User: The target is an SRPBCC family protein from bacteria.

Target sequence: MTQRSVVHGTFTLERIYPASPERVFSAWADQKSKARWFAIVERWEILEYRLDFQVGGREIWRGGPQGETVHRNETIFRDIVPNRRIIYAYDMFVGDTRHSVSLATVLFEPHAEGTRLTFTEQGAYLDGVSDGPEGRLHGWGVLLDSLTTEVAGGLASG

Starting minibinder: MSEELIRRVVREILEELRELEGEEEREVELEFETEDARYRISIRIIGDLVIVELERRSPGSTDRVGPYPTRPEDLLEVVERSLRTFLR

Backbone model:
């Protein structure tokens, strides 16, 4: 029996990408590009991915190990400054159980070697069913490492 | 091997906290390295407030948890959980 509780946490990930802020930002803004680094999970079935990249727009991701409980992320975008900033809120579910509610801020800054991306999440991790801010940090870390591959071919304009 | 490093780090934290016993504010800061990254752990105790921050740093990459408050009785669990995540 899961006890009702909330753990609050904040974490920050920083990555230097070898691509312009415009290129790195486009990998978040374009559905096909984001699907490649964000939506594909090794050995998981992807059931749904949709991205409406605008303030008030939604991003829906559903997937999971074949034949197992569906994981679901639901996002609403709250602020977008082209090539500079994205702020969104998102929910994470496993089955019908909400694991967390988070605010995420992504900053894109020019850097001598390309772009400094800073990802900050402030979350409420619920009822002991979530792996907490530490586990969420790990998951985003894997995703942000995958983003390197997506943007590595983007230096053609520079 | 990761579990042995975690136990060593926790033991050092406890020893430093014991050396500061009786102080109104206590702060422990530890750094260590693996072949892949440098780590920093900061623990600050102010009365009943425990503030924890952990950082993993490698070229072009920084991961940071916290700073955030925790209860004194939860301190070791938080540190161990965070280290296990970082050292995976």
């Amino acid at each position: 029996m899961t006890q009702r509780s909330v753990v609050h946490g904040t974490f920050t990930l920083e990555r230097i990408y070898p691509a312009s802020p415009e290129r790195v930002f486009s990998a978040w803004a374009d559905q096909k590009s984001k699907a490649r680094w964000f939506a594909i999970v090794e050995r998981w079935e992807i059931l749904e991915y949709r991205l409406d990249f605008q303030v008030g727009g939604r991003e829906i991701w559903r997937g999971g190990p074949q034949g197992e409980t569906v994981h679901r992320n639901e996002t609403i975008f709250r602020d977008i400054v082209p090539n500079r900033r994205i702020i969104y809120a998102y929910d994470m579910f496993v089955g019908d159980t909400r694991h967390s509610v988070s605010l995420a801020t992504v900053l894109f800054e020019p850097h001598a070697e390309g772009t400094r991306l800073t990802f900050t999440e402030q979350g409420a991790y619920l009822d002991g069913v979530s792996d907490g801010p530490e586990g969420r940090l790990h998951g985003w870390g894997v995703l942000l490492d995958s983003l390197t591959t997506e943007v590595a071919g983007g230096l053609a304009s520079g | 091997m990761s579990e042995e490093l975690i136990r060593r780090v926790v033991r050092e934290i406890l020893e430093e906290l014991r050396e500061l016993e009786g102080e109104e504010e206590r702060e422990v800061e530890l750094e260590f390295e693996t072949e892949d990254a440098r780590y920093r752990i900061s623990i600050r105790i102010i009365g009943d407030l425990v503030i924890v921050e952990l950082e993993r740093r490698s070229p072009g990459s920084t991961d940071r948890v916290g700073p955030y408050p925790t209860r004194p009785e939860d301190l070791l669990e938080v540190v161990e959980r965070s280290l296990r995540t970082f050292l995976r």

Model: Every structure and outcome here is a computational prediction, not a laboratory measurement.

User: Rate the binder substitution T62V as positive, negative, or null for affinity.

Model: Positive, by prediction. Binder Thr62 sits in the fourth strand and shares a backbone hydrogen bond with target Glu14. Val62 keeps that bond, rests against Glu14 and adds a hydrogen bond from its backbone to target Arg15. Replacing the hydroxyl with a methyl preserves the branched shape that suits a strand and may improve the fit. This variant becomes the parent.

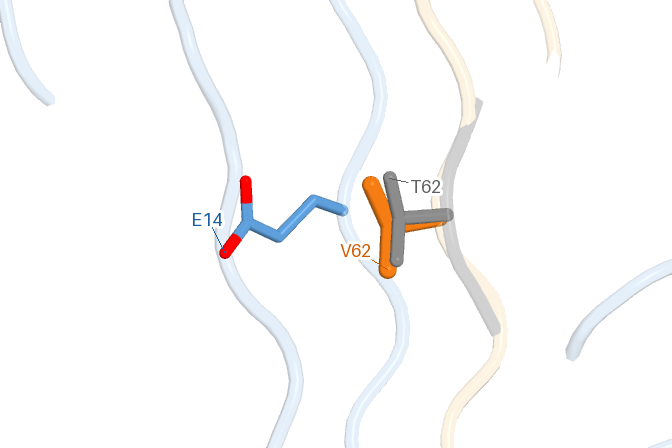
T62V beside target Glu14, with the old side chain gray, the new one orange and target residues blue. Each close-up shows one of several predicted models, with close polar atoms joined by dashes; some don't hold up in repeat predictions, and the text doesn't count them.

User: Does Y68N+S82T give better affinity than the parent has?

Model: Yes, far better predicted affinity. Binder Tyr68, in a loop, and Ser82, in the second helix, both hydrogen-bond to target Glu134. Asn68 instead lies against target Gly9 and bonds to the backbone of target Thr10, while Thr82 leans on Glu134. The short amide may help secure the end of the strand pairing, though the gain belongs to both substitutions together. Both carry forward.

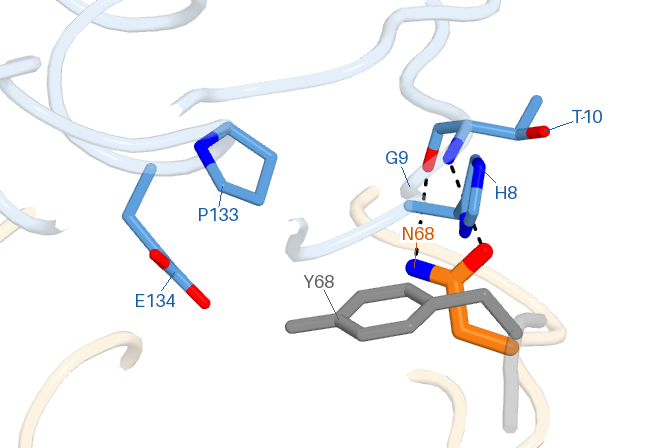
Y68N with target His8, Gly9, Thr10, Pro133 and Glu134.

User: Predict the direction in which R81E shifts affinity.

Model: Neither direction; predicted affinity is about unchanged. Arg81, in the binder's second helix, forms a salt bridge with target Glu134, which Glu81 hardly reaches. Elsewhere, binder Arg64 gains contact with target Thr12. Tolerance of a charge reversal suggests that the bridge contributes little. The parent stays.

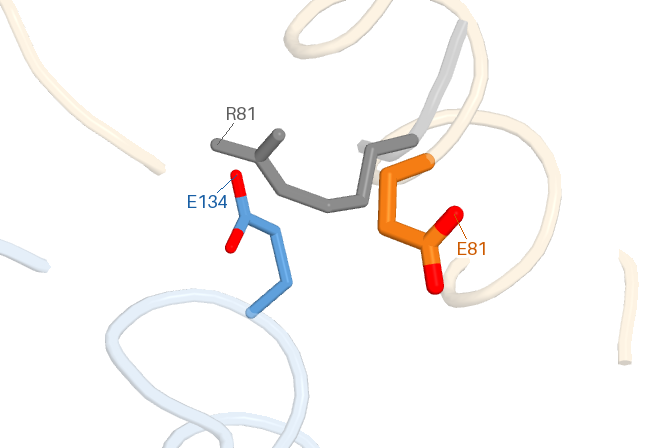
R81E beside target Glu134.

User: How does R88F rate: positive, negative, or null?

Model: Null, in the predictions. The binder's terminal Arg88 touches and hydrogen-bonds to target His138, whereas Phe88 finds no lasting partner. Binder Val65 gains contact with target Glu134, and binder Phe86 loses target Leu137. These shifts may offset one another, and Arg88 stays.

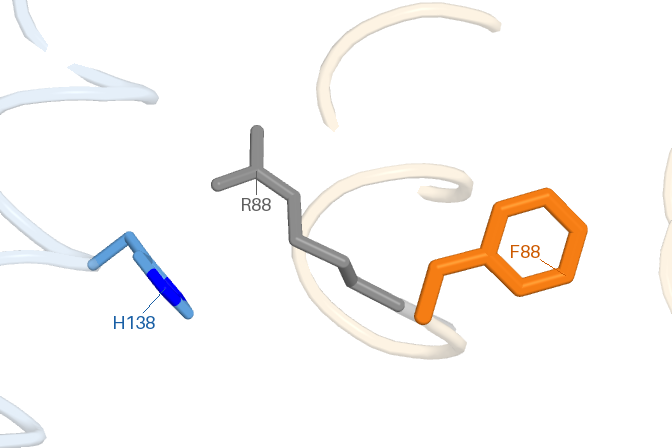
R88F beside target His138.

User: Does D63S improve on the parent's affinity?

Model: No, computed affinity is about equal. Asp63, in the binder's fourth strand, contacts target Leu13 and Leu137 and forms a salt bridge with target Arg15. The smaller, neutral serine retains only Leu137, and binder Val62 loses its bond to Arg15. The contacts do not explain why this costs so little. The parent keeps Asp63.

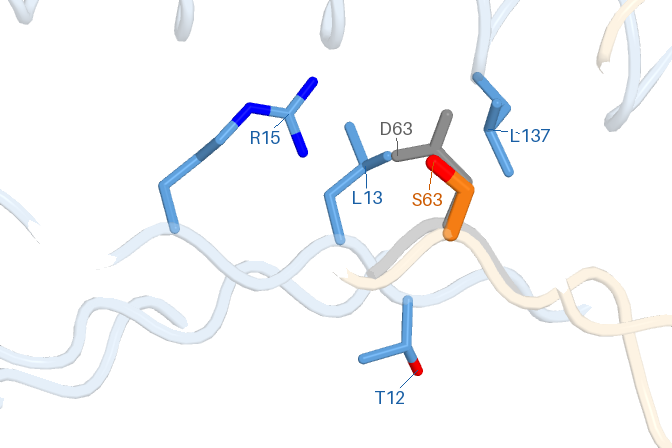
D63S with target Thr12, Leu13, Arg15 and Leu137.

User: Which way does L20Q+V78L shift affinity?

Model: Neither way; affinity is expected to stay about level. Position 20, in the binder's first helix, makes no stable target contact as leucine or glutamine. Position 78, in its second helix, only grazes target Glu134 with either side chain. Both seem peripheral, and neither substitution is kept.

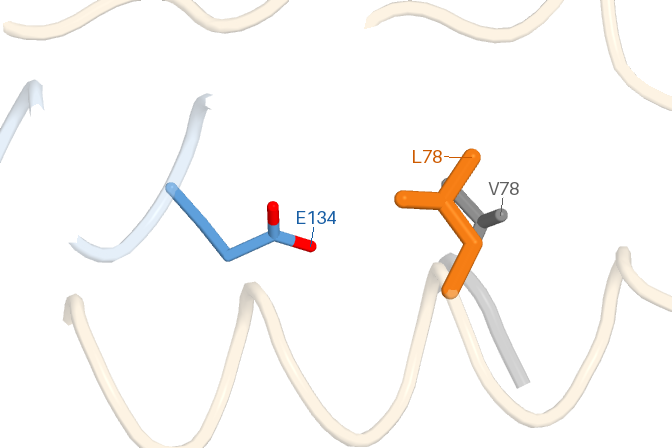
V78L beside target Glu134.

User: Rate F86V as positive, negative, or null.

Model: Negative, by prediction. Phe86 reaches from the binder's second helix to target Leu137, while Val86 has no steady contact with the target. Valine is also hydrophobic but is probably too short to cover that leucine. Phe86 stays.

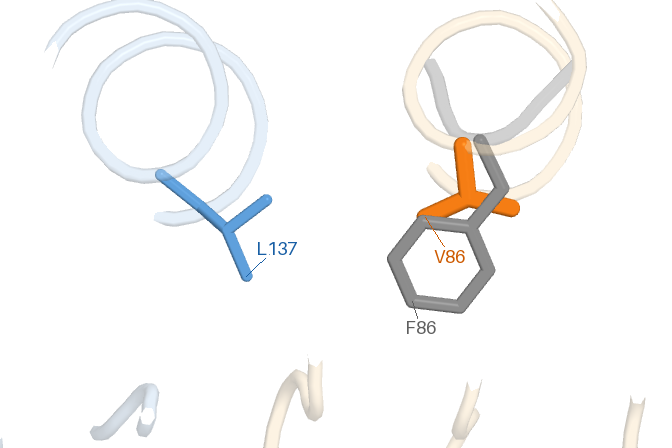
F86V beside target Leu137.

User: Does R81L give better affinity than the parent has?

Model: No, modelled affinity is about equal. Binder Leu81 gives up arginine's salt bridge and close contact with target Glu134, merely brushing it. As with R81E, the bridge appears dispensable. The parent is unchanged.

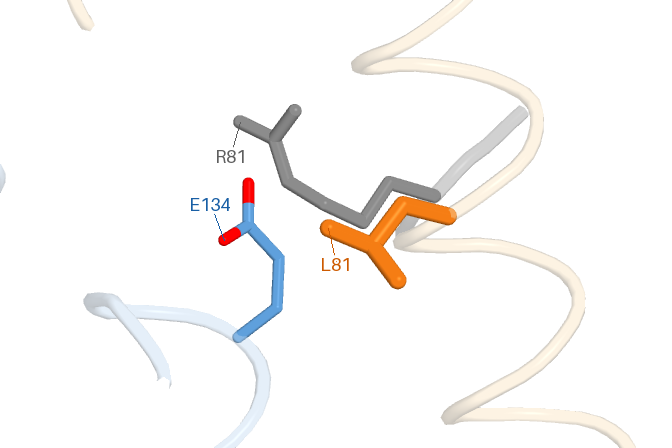
R81L beside target Glu134.

User: Predict the direction in which E29V+V65L+T85I shifts affinity.

Model: Upward; predicted affinity rises. In the binder's fourth strand, Val65 only skims the target, but the longer Leu65 settles against target Pro133, Glu134 and Leu137. In the second helix, Ile85 keeps threonine's contact with Glu134 and adds target His138, against which binder Arg88 stops packing. Position 29, in the binder's first strand, has no stable target contact either way. Fuller nonpolar packing plausibly explains the gain, though no substitution is tested alone. All three enter the parent.

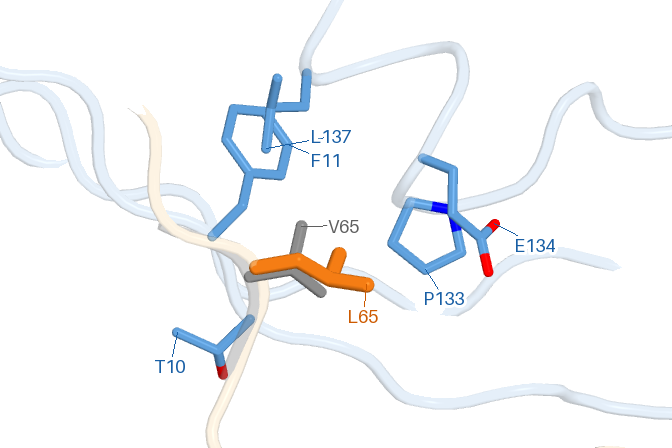
V65L with target Thr10, Phe11, Pro133, Glu134 and Leu137.

User: Is I85Y+R88N positive, negative, or null for affinity?

Model: Null, as computed. Binder Tyr85 retains isoleucine's contacts with target Glu134 and His138 and also reaches Gly135. Binder Asn88 loses arginine's hydrogen bond to His138. The ring seems to fit, but any benefit could be masked by that loss. Neither is kept.

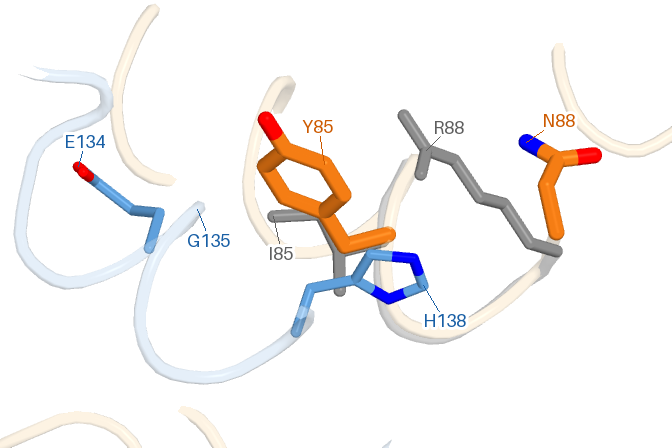
I85Y+R88N with target Glu134, Gly135 and His138.

User: Does R11E+V78L improve on the parent's affinity?

Model: No, about equal affinity is predicted. Position 11, in the binder's first helix, has no persistent target contact with either charge. Binder Leu78 now rests against target Glu134, which Val78 only grazes, so an added contact need not bring a gain. The parent stays.

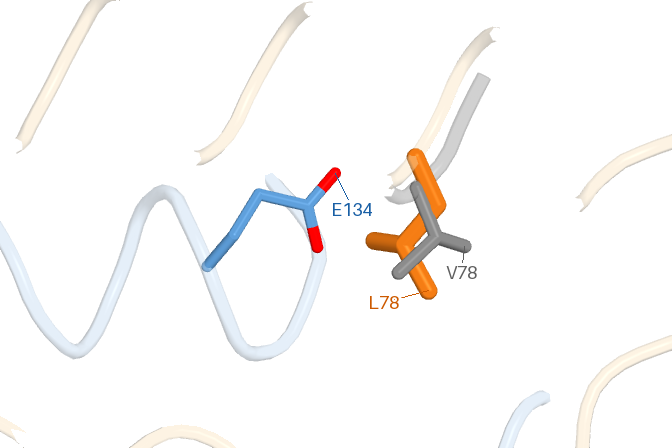
V78L beside target Glu134.

User: Which way does V62R+R64S+I85L move affinity?

Model: Neither way; modelled affinity is much the same. Binder Arg62 trades valine's packing against target Glu14 for a salt bridge with it, and loses the bond to target Arg15. Backbone bonds from binder positions 62 and 64 to target Glu14 and Thr12 persist, and Leu85 touches the same target residues as Ile85. Strand pairing relies on the main chain, which may explain the tolerance. None of these carries forward.

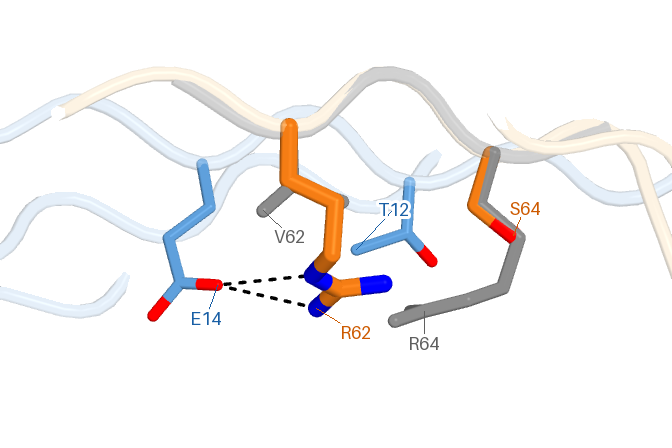
V62R+R64S with target Thr12 and Glu14.

User: Rate V62T+N68R as positive, negative, or null.

Model: Negative, in the predictions. Binder Thr62 keeps the backbone bond to target Glu14 but loses valine's packing there and the bond to target Arg15. Binder Arg68 abandons target Gly9 and Thr10 for a salt bridge with Glu134. Undoing the helpful T62V probably contributes, and losing asparagine's contacts may too, but their shares are unknown. The parent keeps Val62 and Asn68.

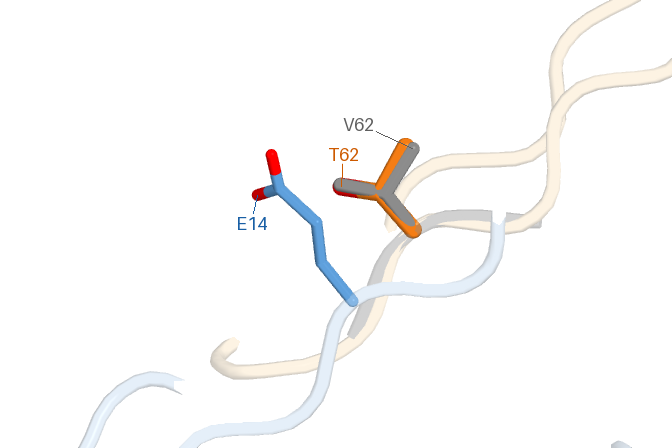
V62T beside target Glu14.

User: Does S61A give better affinity than the parent has?

Model: No, expected affinity is about equal. Ser61, in the binder's fourth strand, touches and hydrogen-bonds to target Arg15. Alanine maintains the contact without the bond, suggesting that the hydroxyl matters little. Ser61 stays.

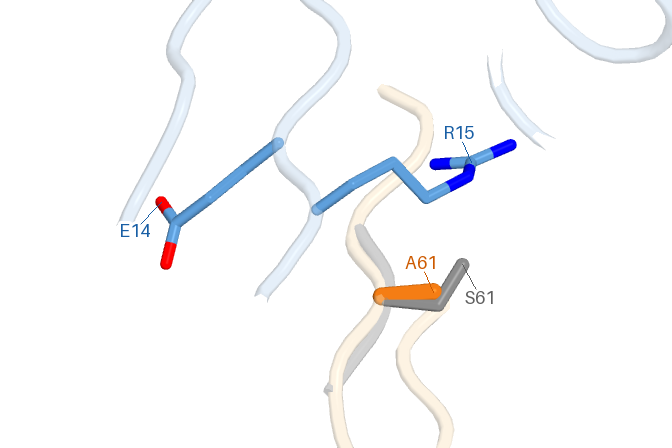
S61A with target Glu14 and Arg15.

User: Predict the direction in which L65M+R81K+F86H shifts affinity.

Model: Downward; predicted affinity drops. Binder Met65 keeps leucine's contacts and adds target Phe11, and binder Lys81 preserves the salt bridge to target Glu134 while lying against it. The more polar His86, however, scarcely reaches target Leu137. That loss echoes F86V and is a plausible cause, although this variant does not isolate it. The parent stands.

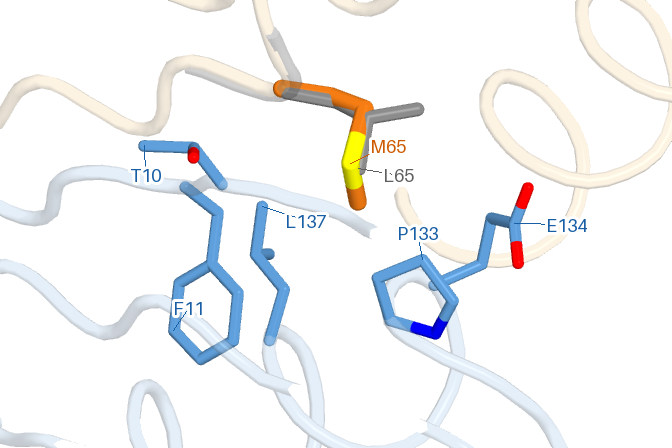
L65M with target Thr10, Phe11, Pro133, Glu134 and Leu137.

User: Which design is best overall?

Model: The one carrying E29V+T62V+V65L+Y68N+S82T+T85I. It is predicted to bind far better than the starting design, and its interface is modelled with confidence.

Final sequence: MSEELIRRVVREILEELRELEGEEEREVVLEFETEDARYRISIRIIGDLVIVELERRSPGSVDRLGPNPTRPEDLLEVVERTLRIFLR

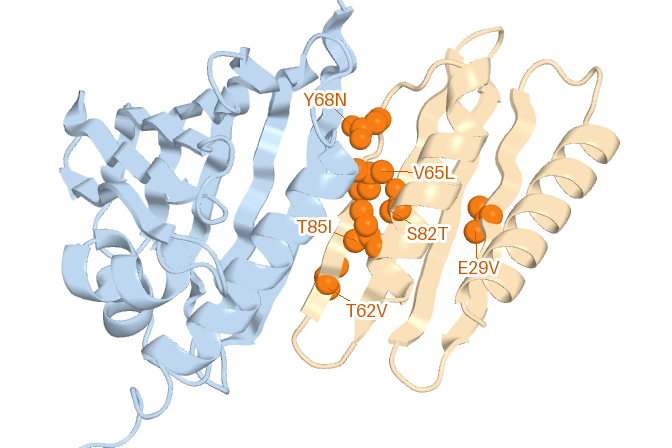
The whole final complex, with the target pale blue, the binder pale orange and side chains that differ from the start as orange spheres.

User: What does this target want from a binder?

Model: The predictions favor backbone pairing of binder positions 60, 62, 64 and 66 with target Ile16, Glu14, Thr12 and Thr10, respectively. At binder position 62, valine does better than threonine. The largest step comes from Asn68, a short polar residue that reaches the target's backbone, together with Thr82.

They also favor hydrophobic side chains against the target helix: binder Leu65 at target Pro133, Glu134 and Leu137, binder Ile85 at Glu134 and His138, and the large ring of binder Phe86 at Leu137.

The salt bridges and side-chain hydrogen bonds of binder positions 61, 63, 81 and 88 appear replaceable. The changes to avoid are shrinking Phe86 to valine, probably making it polar, and combining a return to Thr62 with arginine at position 68.